Engineer: This site on a BrnT family toxin from Pseudomonadota mixes greasy side chains with charged ones and exposed backbone. How does a nanobody cover the greasy parts without stranding polar groups away from water?

The target is: MDYEFDLSKDESNLDKHGLSLAEAEGFEWEAAVVREDTRKQYAEQRFEATGYIGERLHVMVYCLRPDAVRVISLRKANTREVKRYAET

The starting nanobody is: EVKLVESGGGLVQPGGSLRLSCAASGFPIELMDFGWYRQTPGKQRDLVADIDNRANINYGDSVKGRFTISRDNTKNTVYLQMNSLKPEDTAVYYCAAKPLGGSEYEYWGQGTQVTVSS

Predicted structure:
């Protein structure tokens, strides 16, 4: 499975969240909790996954592509999200 | 595009066993939920079993204890082990998939016939 992202999105994510989108390669899908992101009408179906990269819980927004994940944003989970993940 | 191809169907005597396979391609399988459905002529498709990325499994009431769903992400394959088969298990069995977090199964195979002779 490959990961892809726009360089402009990577720059924005690094500026906003202190993380490169390339760090998504460490994301652990087997334990992830995923929901479809329907909060806006996107041109392409988007998903929000909460899962681990290393020992820290992260939130990734992404789109599915053939044999790839297109990463839109990546950040560390906040306290509320950590609590919600533990209750799932 | 997602493609699902079922195999392993056939004719079997009551009390026998079959193992169905579903080969998946097109999206990363670890980012998909899978299900097996079955249909007899003139009836709606019924859930047989489904499995998510976290190995949460649901079975239809009529197959619980006899059927086992599993997935092997390294082989891009989902399985249905069917034991203690009964004539009422006779149906076309369909593999289905949806993205993680999706509400409805969007991708379907062509189906494989299972016939349990009485």

Analyst: Comparing variants gives some guidance. All structures and binding effects here are computed from modelled interfaces, not measured. Numbering runs sequentially along each chain, without an antibody scheme, and each round is judged against the parent, the best design so far.

Engineer: Take binder Gly26 to Ala in CDR1. The glycine's backbone hydrogen-bonds to that of target Asp67. What happens?

Analyst: The prediction is about level, so the parent stays. Ala26 only grazes Asp67, and binder Pro28 and Leu31 lose some packing. A new hydrogen bond from binder Asn73 to target Glu30 may compensate.

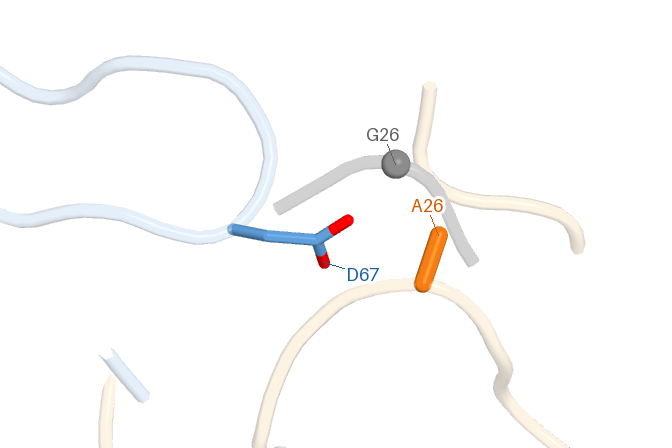
Gly26 to Ala beside target Asp67, with the old side chain gray, the new one orange and target residues blue. These views use one predicted model apiece and draw its polar contacts as dashes; the text counts only contacts that most of the models share.

Engineer: In CDR3, Leu100 rests against target Val34. What about Leu100 to Glu?

Analyst: Computed binding goes down sharply, and no reliable pose emerges. A carboxylate is probably costly to bury against valine.

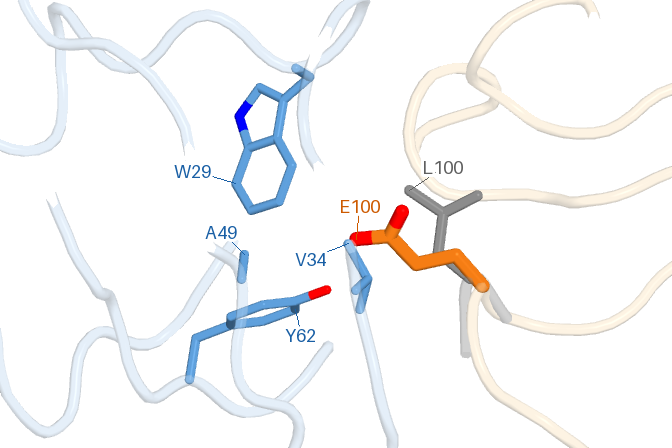
Leu100 to Glu, laid onto the parent's pose, with target Trp29, Val34, Ala49 and Tyr62.

Engineer: Its neighbour Gly101 brushes target Val34, Arg35 and Glu36. How does Gly101 to Tyr fare?

Analyst: It comes out far behind in the prediction, with no dependable placement. There may be no room for a ring against that target strand.

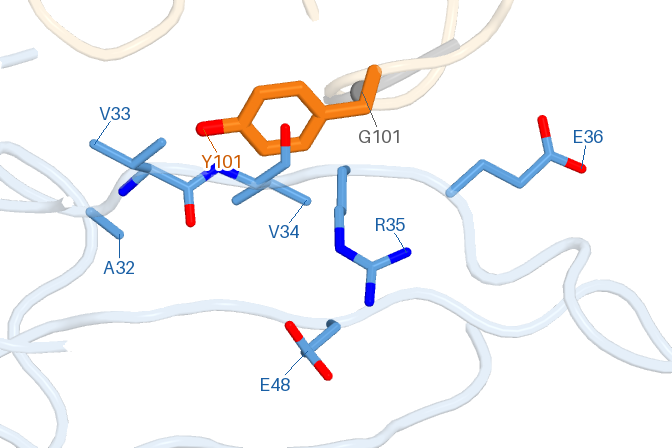
Gly101 to Tyr, laid onto the parent's pose, with target Ala32 through Glu36 and Glu48.

Engineer: And Gly101 to Ser, a smaller side chain facing the same strand?

Analyst: The calculation strongly disfavors it too, and the pose is uncertain. Either space is very tight or the loop may need a backbone shape peculiar to glycine.

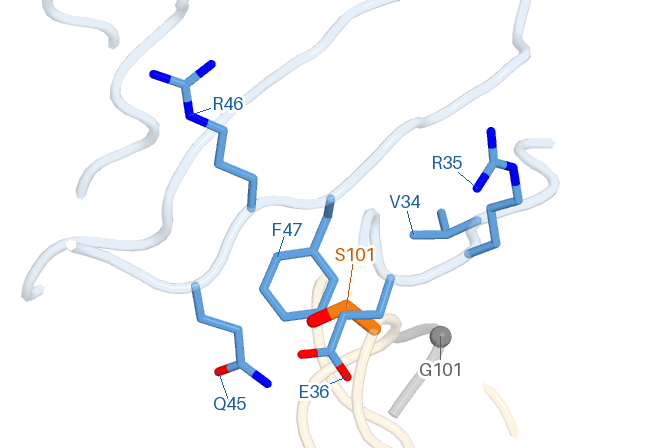
Gly101 to Ser, laid onto the parent's pose, near target Val34, Arg35, Glu36 and Phe47.

Engineer: Asn53 in CDR2 hydrogen-bonds to the backbone of target Trp29 and Ala32. What does Asn53 to Gly do?

Analyst: Computed binding hardly moves, and the parent keeps Asn. Gly53 has no stable contact, but binder Arg54 gains a bond to the target's Ala32 backbone, which may offset the loss.

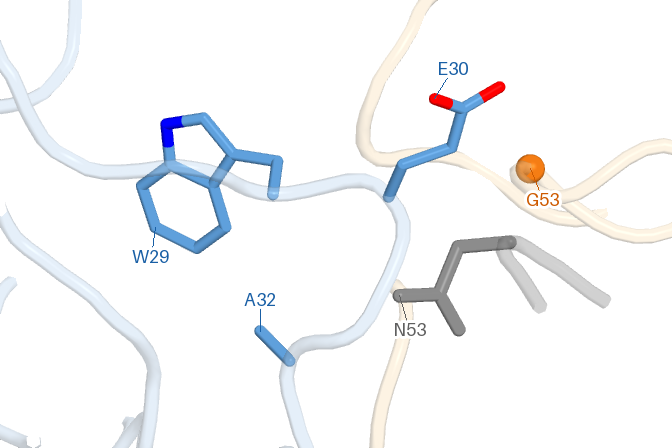
Asn53 to Gly with target Trp29, Glu30 and Ala32.

Engineer: Back where CDR3 skims target Val34 through Glu36, what about Gly101 to Val?

Analyst: The modelled interface deteriorates badly, leaving no trustworthy pose. Valine branches close to the backbone, which would aggravate either crowding or loop strain.

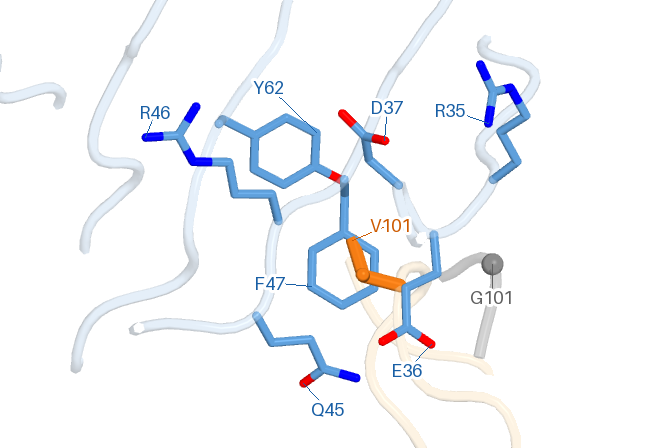
Gly101 to Val, laid onto the parent's pose, near target Arg35, Glu36, Phe47 and Tyr62.

Engineer: The binder's own Glu30, in CDR1, lies against target Met1. How does Glu30 to Tyr compare?

Analyst: It ties with the parent in the prediction and is not kept. The ring retains Met1 and reaches target Trp29, but the bond from binder Gly26 to target Asp67 disappears along with some nearby packing. Gains and losses plausibly cancel.

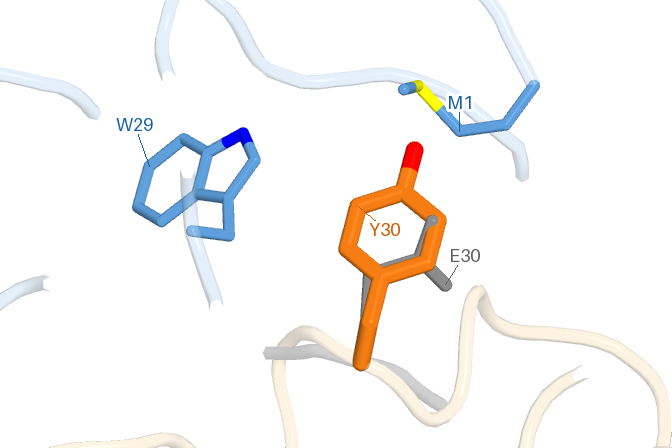
Binder Glu30 to Tyr with target Met1 and Trp29.

Engineer: And binder Glu30 to Ile, starting from that same Met1 contact?

Analyst: The modelled interface improves, and this becomes the parent. Ile30 sits against target Trp29 and Glu30, though binder Leu31 loses target Tyr62. Removing an acid near the target's glutamate may help, but tyrosine does that too, so isoleucine's compact shape probably matters.

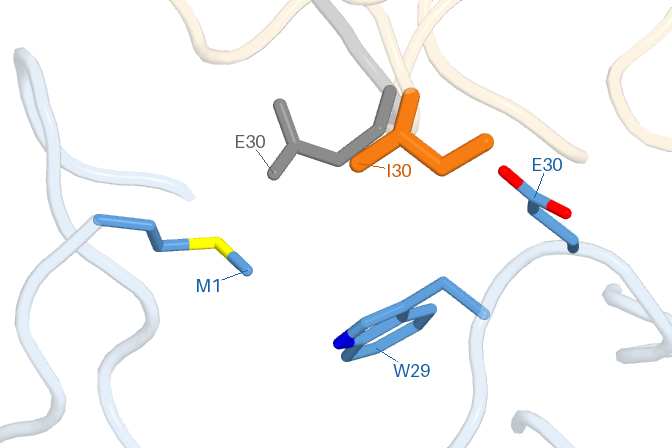
Binder Glu30 to Ile with target Met1, Trp29 and Glu30.

Engineer: Binder Gly101 now lightly meets target Phe47 as well as Val34 through Glu36. What comes of Gly101 to Pro?

Analyst: Computed binding drops steeply, with no convincing pose. Proline adds bulk and locks the backbone, so the result cannot separate a need for space from a need for glycine's geometry.

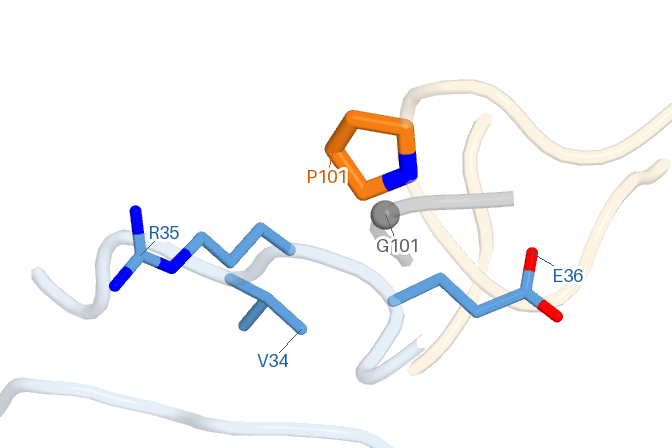
Gly101 to Pro, laid onto the parent's pose, with target Val34, Arg35 and Glu36.

Engineer: Met32 in CDR1 has no consistent partner on the target. What about Met32 to Tyr?

Analyst: That swap comes out ahead in the prediction and is carried forward. Tyr32 just reaches target Leu64, while binder Phe27 loses its contact there. The ring may fill out the hydrophobic edge, though so light a touch explains little.

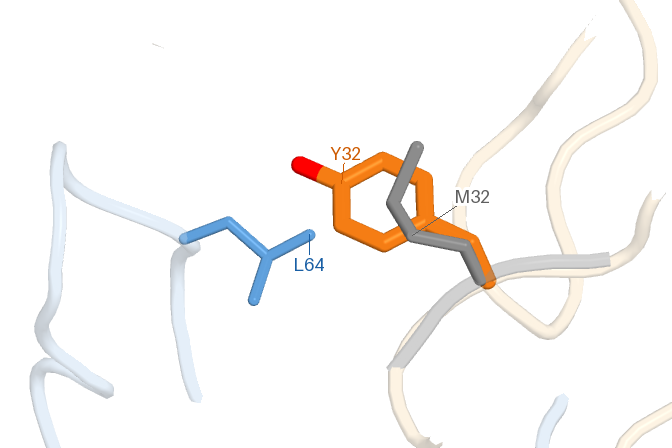
Met32 to Tyr with target Leu64.

Engineer: Arg54 in CDR2 lies across target Ala31 and Val33. How does Arg54 to Gly do?

Analyst: It is heavily disfavored by the calculation. Gly54 only grazes target Glu30, and binder Asn53 loses its bond to target Ala32. Arginine's long aliphatic stem probably supplies packing that glycine cannot.

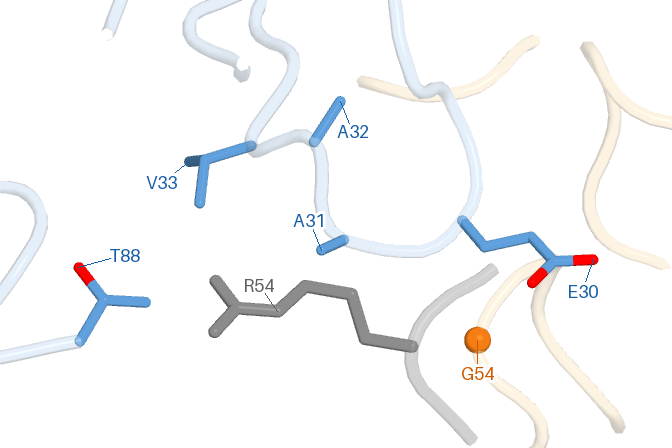
Arg54 to Gly with target Glu30 through Val33 and Thr88.

Engineer: What about Tyr32 to Asn, replacing the binder ring that skims target Leu64?

Analyst: Computed binding goes down, so Tyr stays. Asn32 makes no lasting contact, although binder Pro28 picks up target Asp67. A short polar side chain seems a poorer neighbour for leucine.

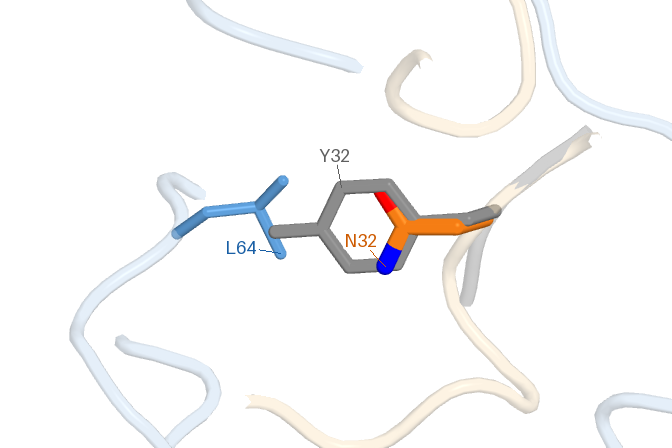
Tyr32 to Asn with target Leu64.

Engineer: Ala55 in CDR2 has no regular contact with the target. Does Ala55 to Ser register?

Analyst: The modelled interface is essentially unchanged, and the parent stands. Ser55 finds no target partner either, so its hydroxyl presumably adds little.

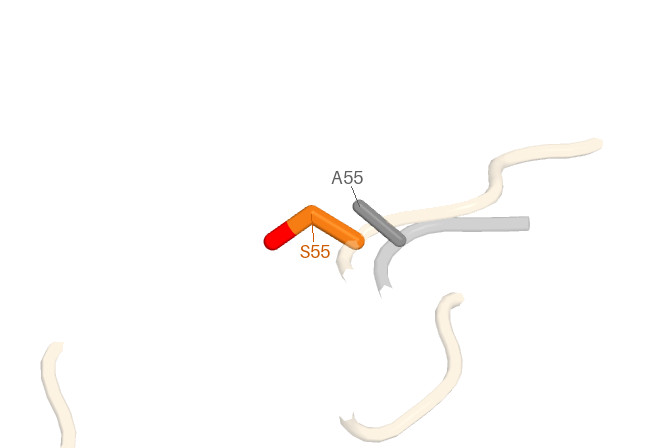
Ala55 to Ser, with no target residue close enough to draw.

Engineer: Phe34, at the end of CDR1, also lacks a steady partner. What about Phe34 to Met?

Analyst: The calculation favors it, making it the new parent. Met34 does not engage the target either, so contacts don't explain the gain. A flexible side chain might settle better beneath the loop, but that is conjecture.

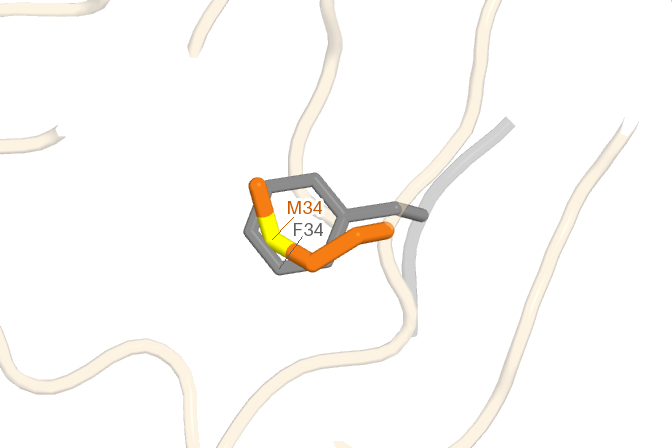
Phe34 to Met, with no target residue close enough to draw.

Engineer: Binder Asn53 still bonds to the backbone of target Trp29 and Ala32. What happens with Asn53 to Arg?

Analyst: This round falls far behind in the prediction and gives no reliable pose. Since glycine is tolerated in an earlier parent, arginine's bulk or charge is a likelier cause than the missing bonds.

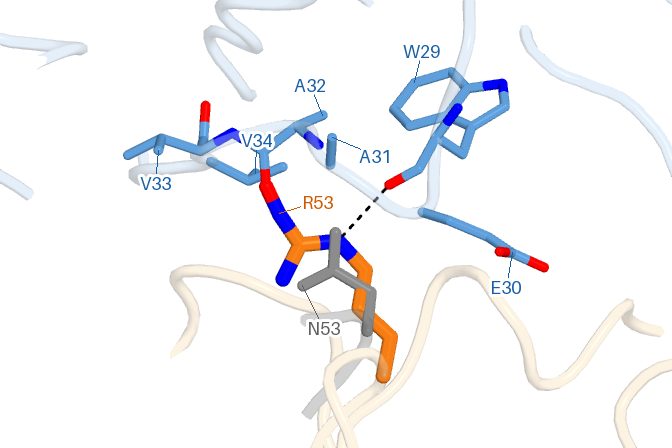
Asn53 to Arg with target Trp29 through Val34.

Engineer: In this parent, binder Arg54 hydrogen-bonds to the backbone of target Ala31, besides covering Ala31 and Val33. How about Arg54 to Asn?

Analyst: The modelled interface deteriorates greatly. Asn54 bonds to the backbone of target Ala32, but binder Asn53 loses its own bond there, and the packing is gone. A short amide apparently cannot replace arginine's reach.

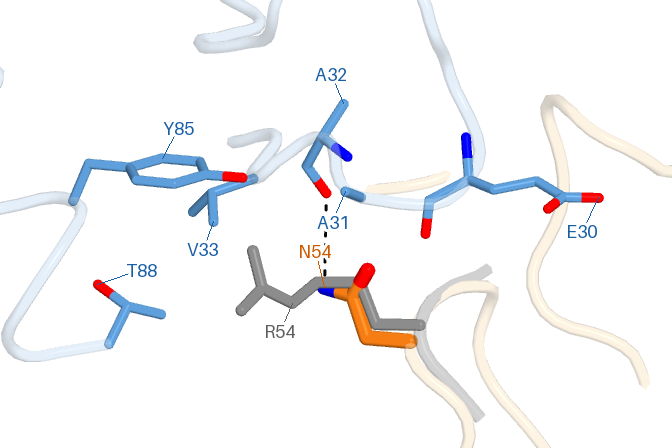
Arg54 to Asn with target Glu30 through Val33, Tyr85 and Thr88.

Engineer: And Arg54 to Gly on this parent, where the arginine has both that bond and that packing?

Analyst: Computed binding again goes far down. Gly54 scarcely meets target Glu30, and binder Phe27 loses target Pro66. Binder Asn53 keeps its bonds this time, which points to arginine's own contacts as the main loss.

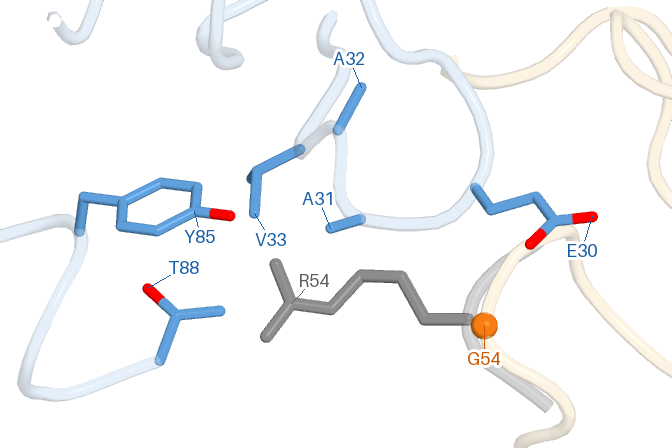
Arg54 to Gly with target Glu30 through Val33, Tyr85 and Thr88.

Engineer: Binder Gly26 now sits in light contact with target Pro66 and Asp67. What does Gly26 to Val give?

Analyst: It is strongly disfavored by the calculation. Val26 lands on target Ala32 and Val34, across the site, and binder Phe27 leaves target Pro66, suggesting a shifted pose. This turn may accommodate alanine but not a branched side chain.

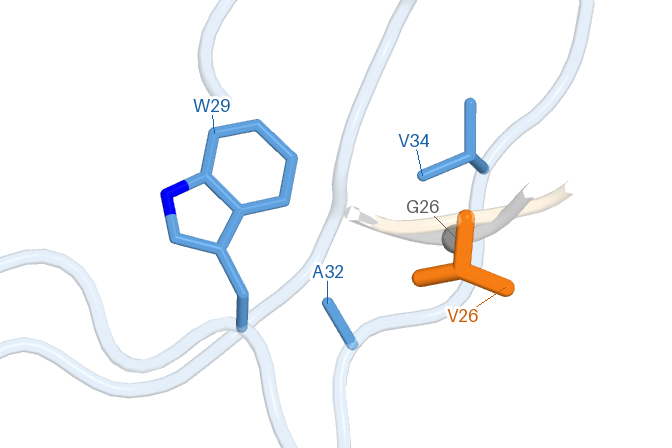
Gly26 to Val, with the old binder laid onto the new pose, beside target Trp29, Ala32 and Val34.

Engineer: What about Arg54 to Ala, where the binder meets target Ala31 and Val33?

Analyst: It comes out behind in the prediction, though less severely than Gly or Asn. Ala54 merely brushes target Glu30, so lost reach is again the likely cost. The contacts don't show clearly why the penalty is milder.

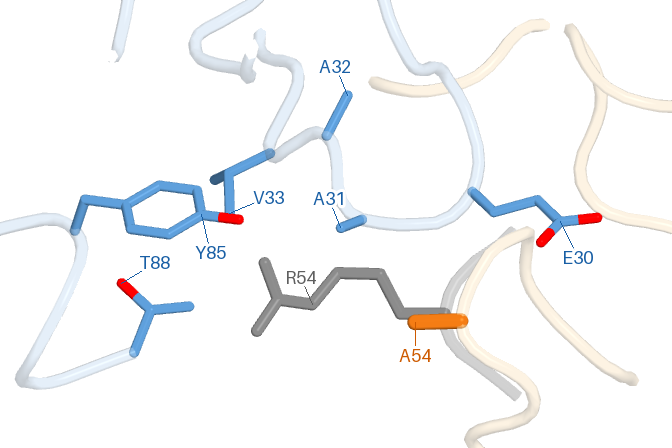
Arg54 to Ala with target Glu30 through Val33, Tyr85 and Thr88.

Engineer: Which design ranks best overall?

Analyst: The one combining Glu30 to Ile, Met32 to Tyr and Phe34 to Met. It comes out far ahead of the start in the prediction, with a confidently modelled interface.

Its sequence is: EVKLVESGGGLVQPGGSLRLSCAASGFPIILYDMGWYRQTPGKQRDLVADIDNRANINYGDSVKGRFTISRDNTKNTVYLQMNSLKPEDTAVYYCAAKPLGGSEYEYWGQGTQVTVSS

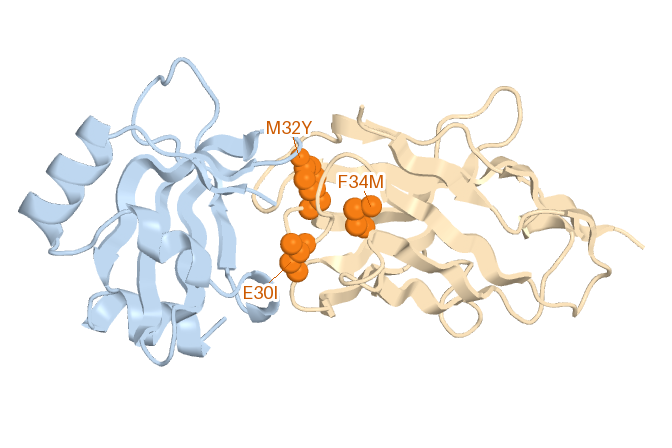
The final complex, with the target pale blue, the binder pale orange and side chains that differ from the start as orange spheres.

Engineer: So what does this target want from a binder?

Analyst: The predictions favor hydrophobic cover bordered by hydrogen bonds to the target's backbone. In CDR1, Phe27 and Pro28 meet target Pro66 and Met1 respectively, while Leu31 sits among target Met1, Trp29, Leu64 and Val69. That loop does best with compact Ile30 against target Trp29, aromatic Tyr32 against target Leu64, and Met34 away from the interface.

In CDR2, the calculation prefers long Arg54, which both packs and hydrogen-bonds, over every shorter replacement tried. Asn53 also bonds to target backbone, and its position tolerates glycine but not arginine. In CDR3, Pro99 covers target Phe47 and Leu64, and Leu100 covers target Val34. The predictions argue against an acid at binder position 100, branching at 26, and any side chain tried in place of Gly101.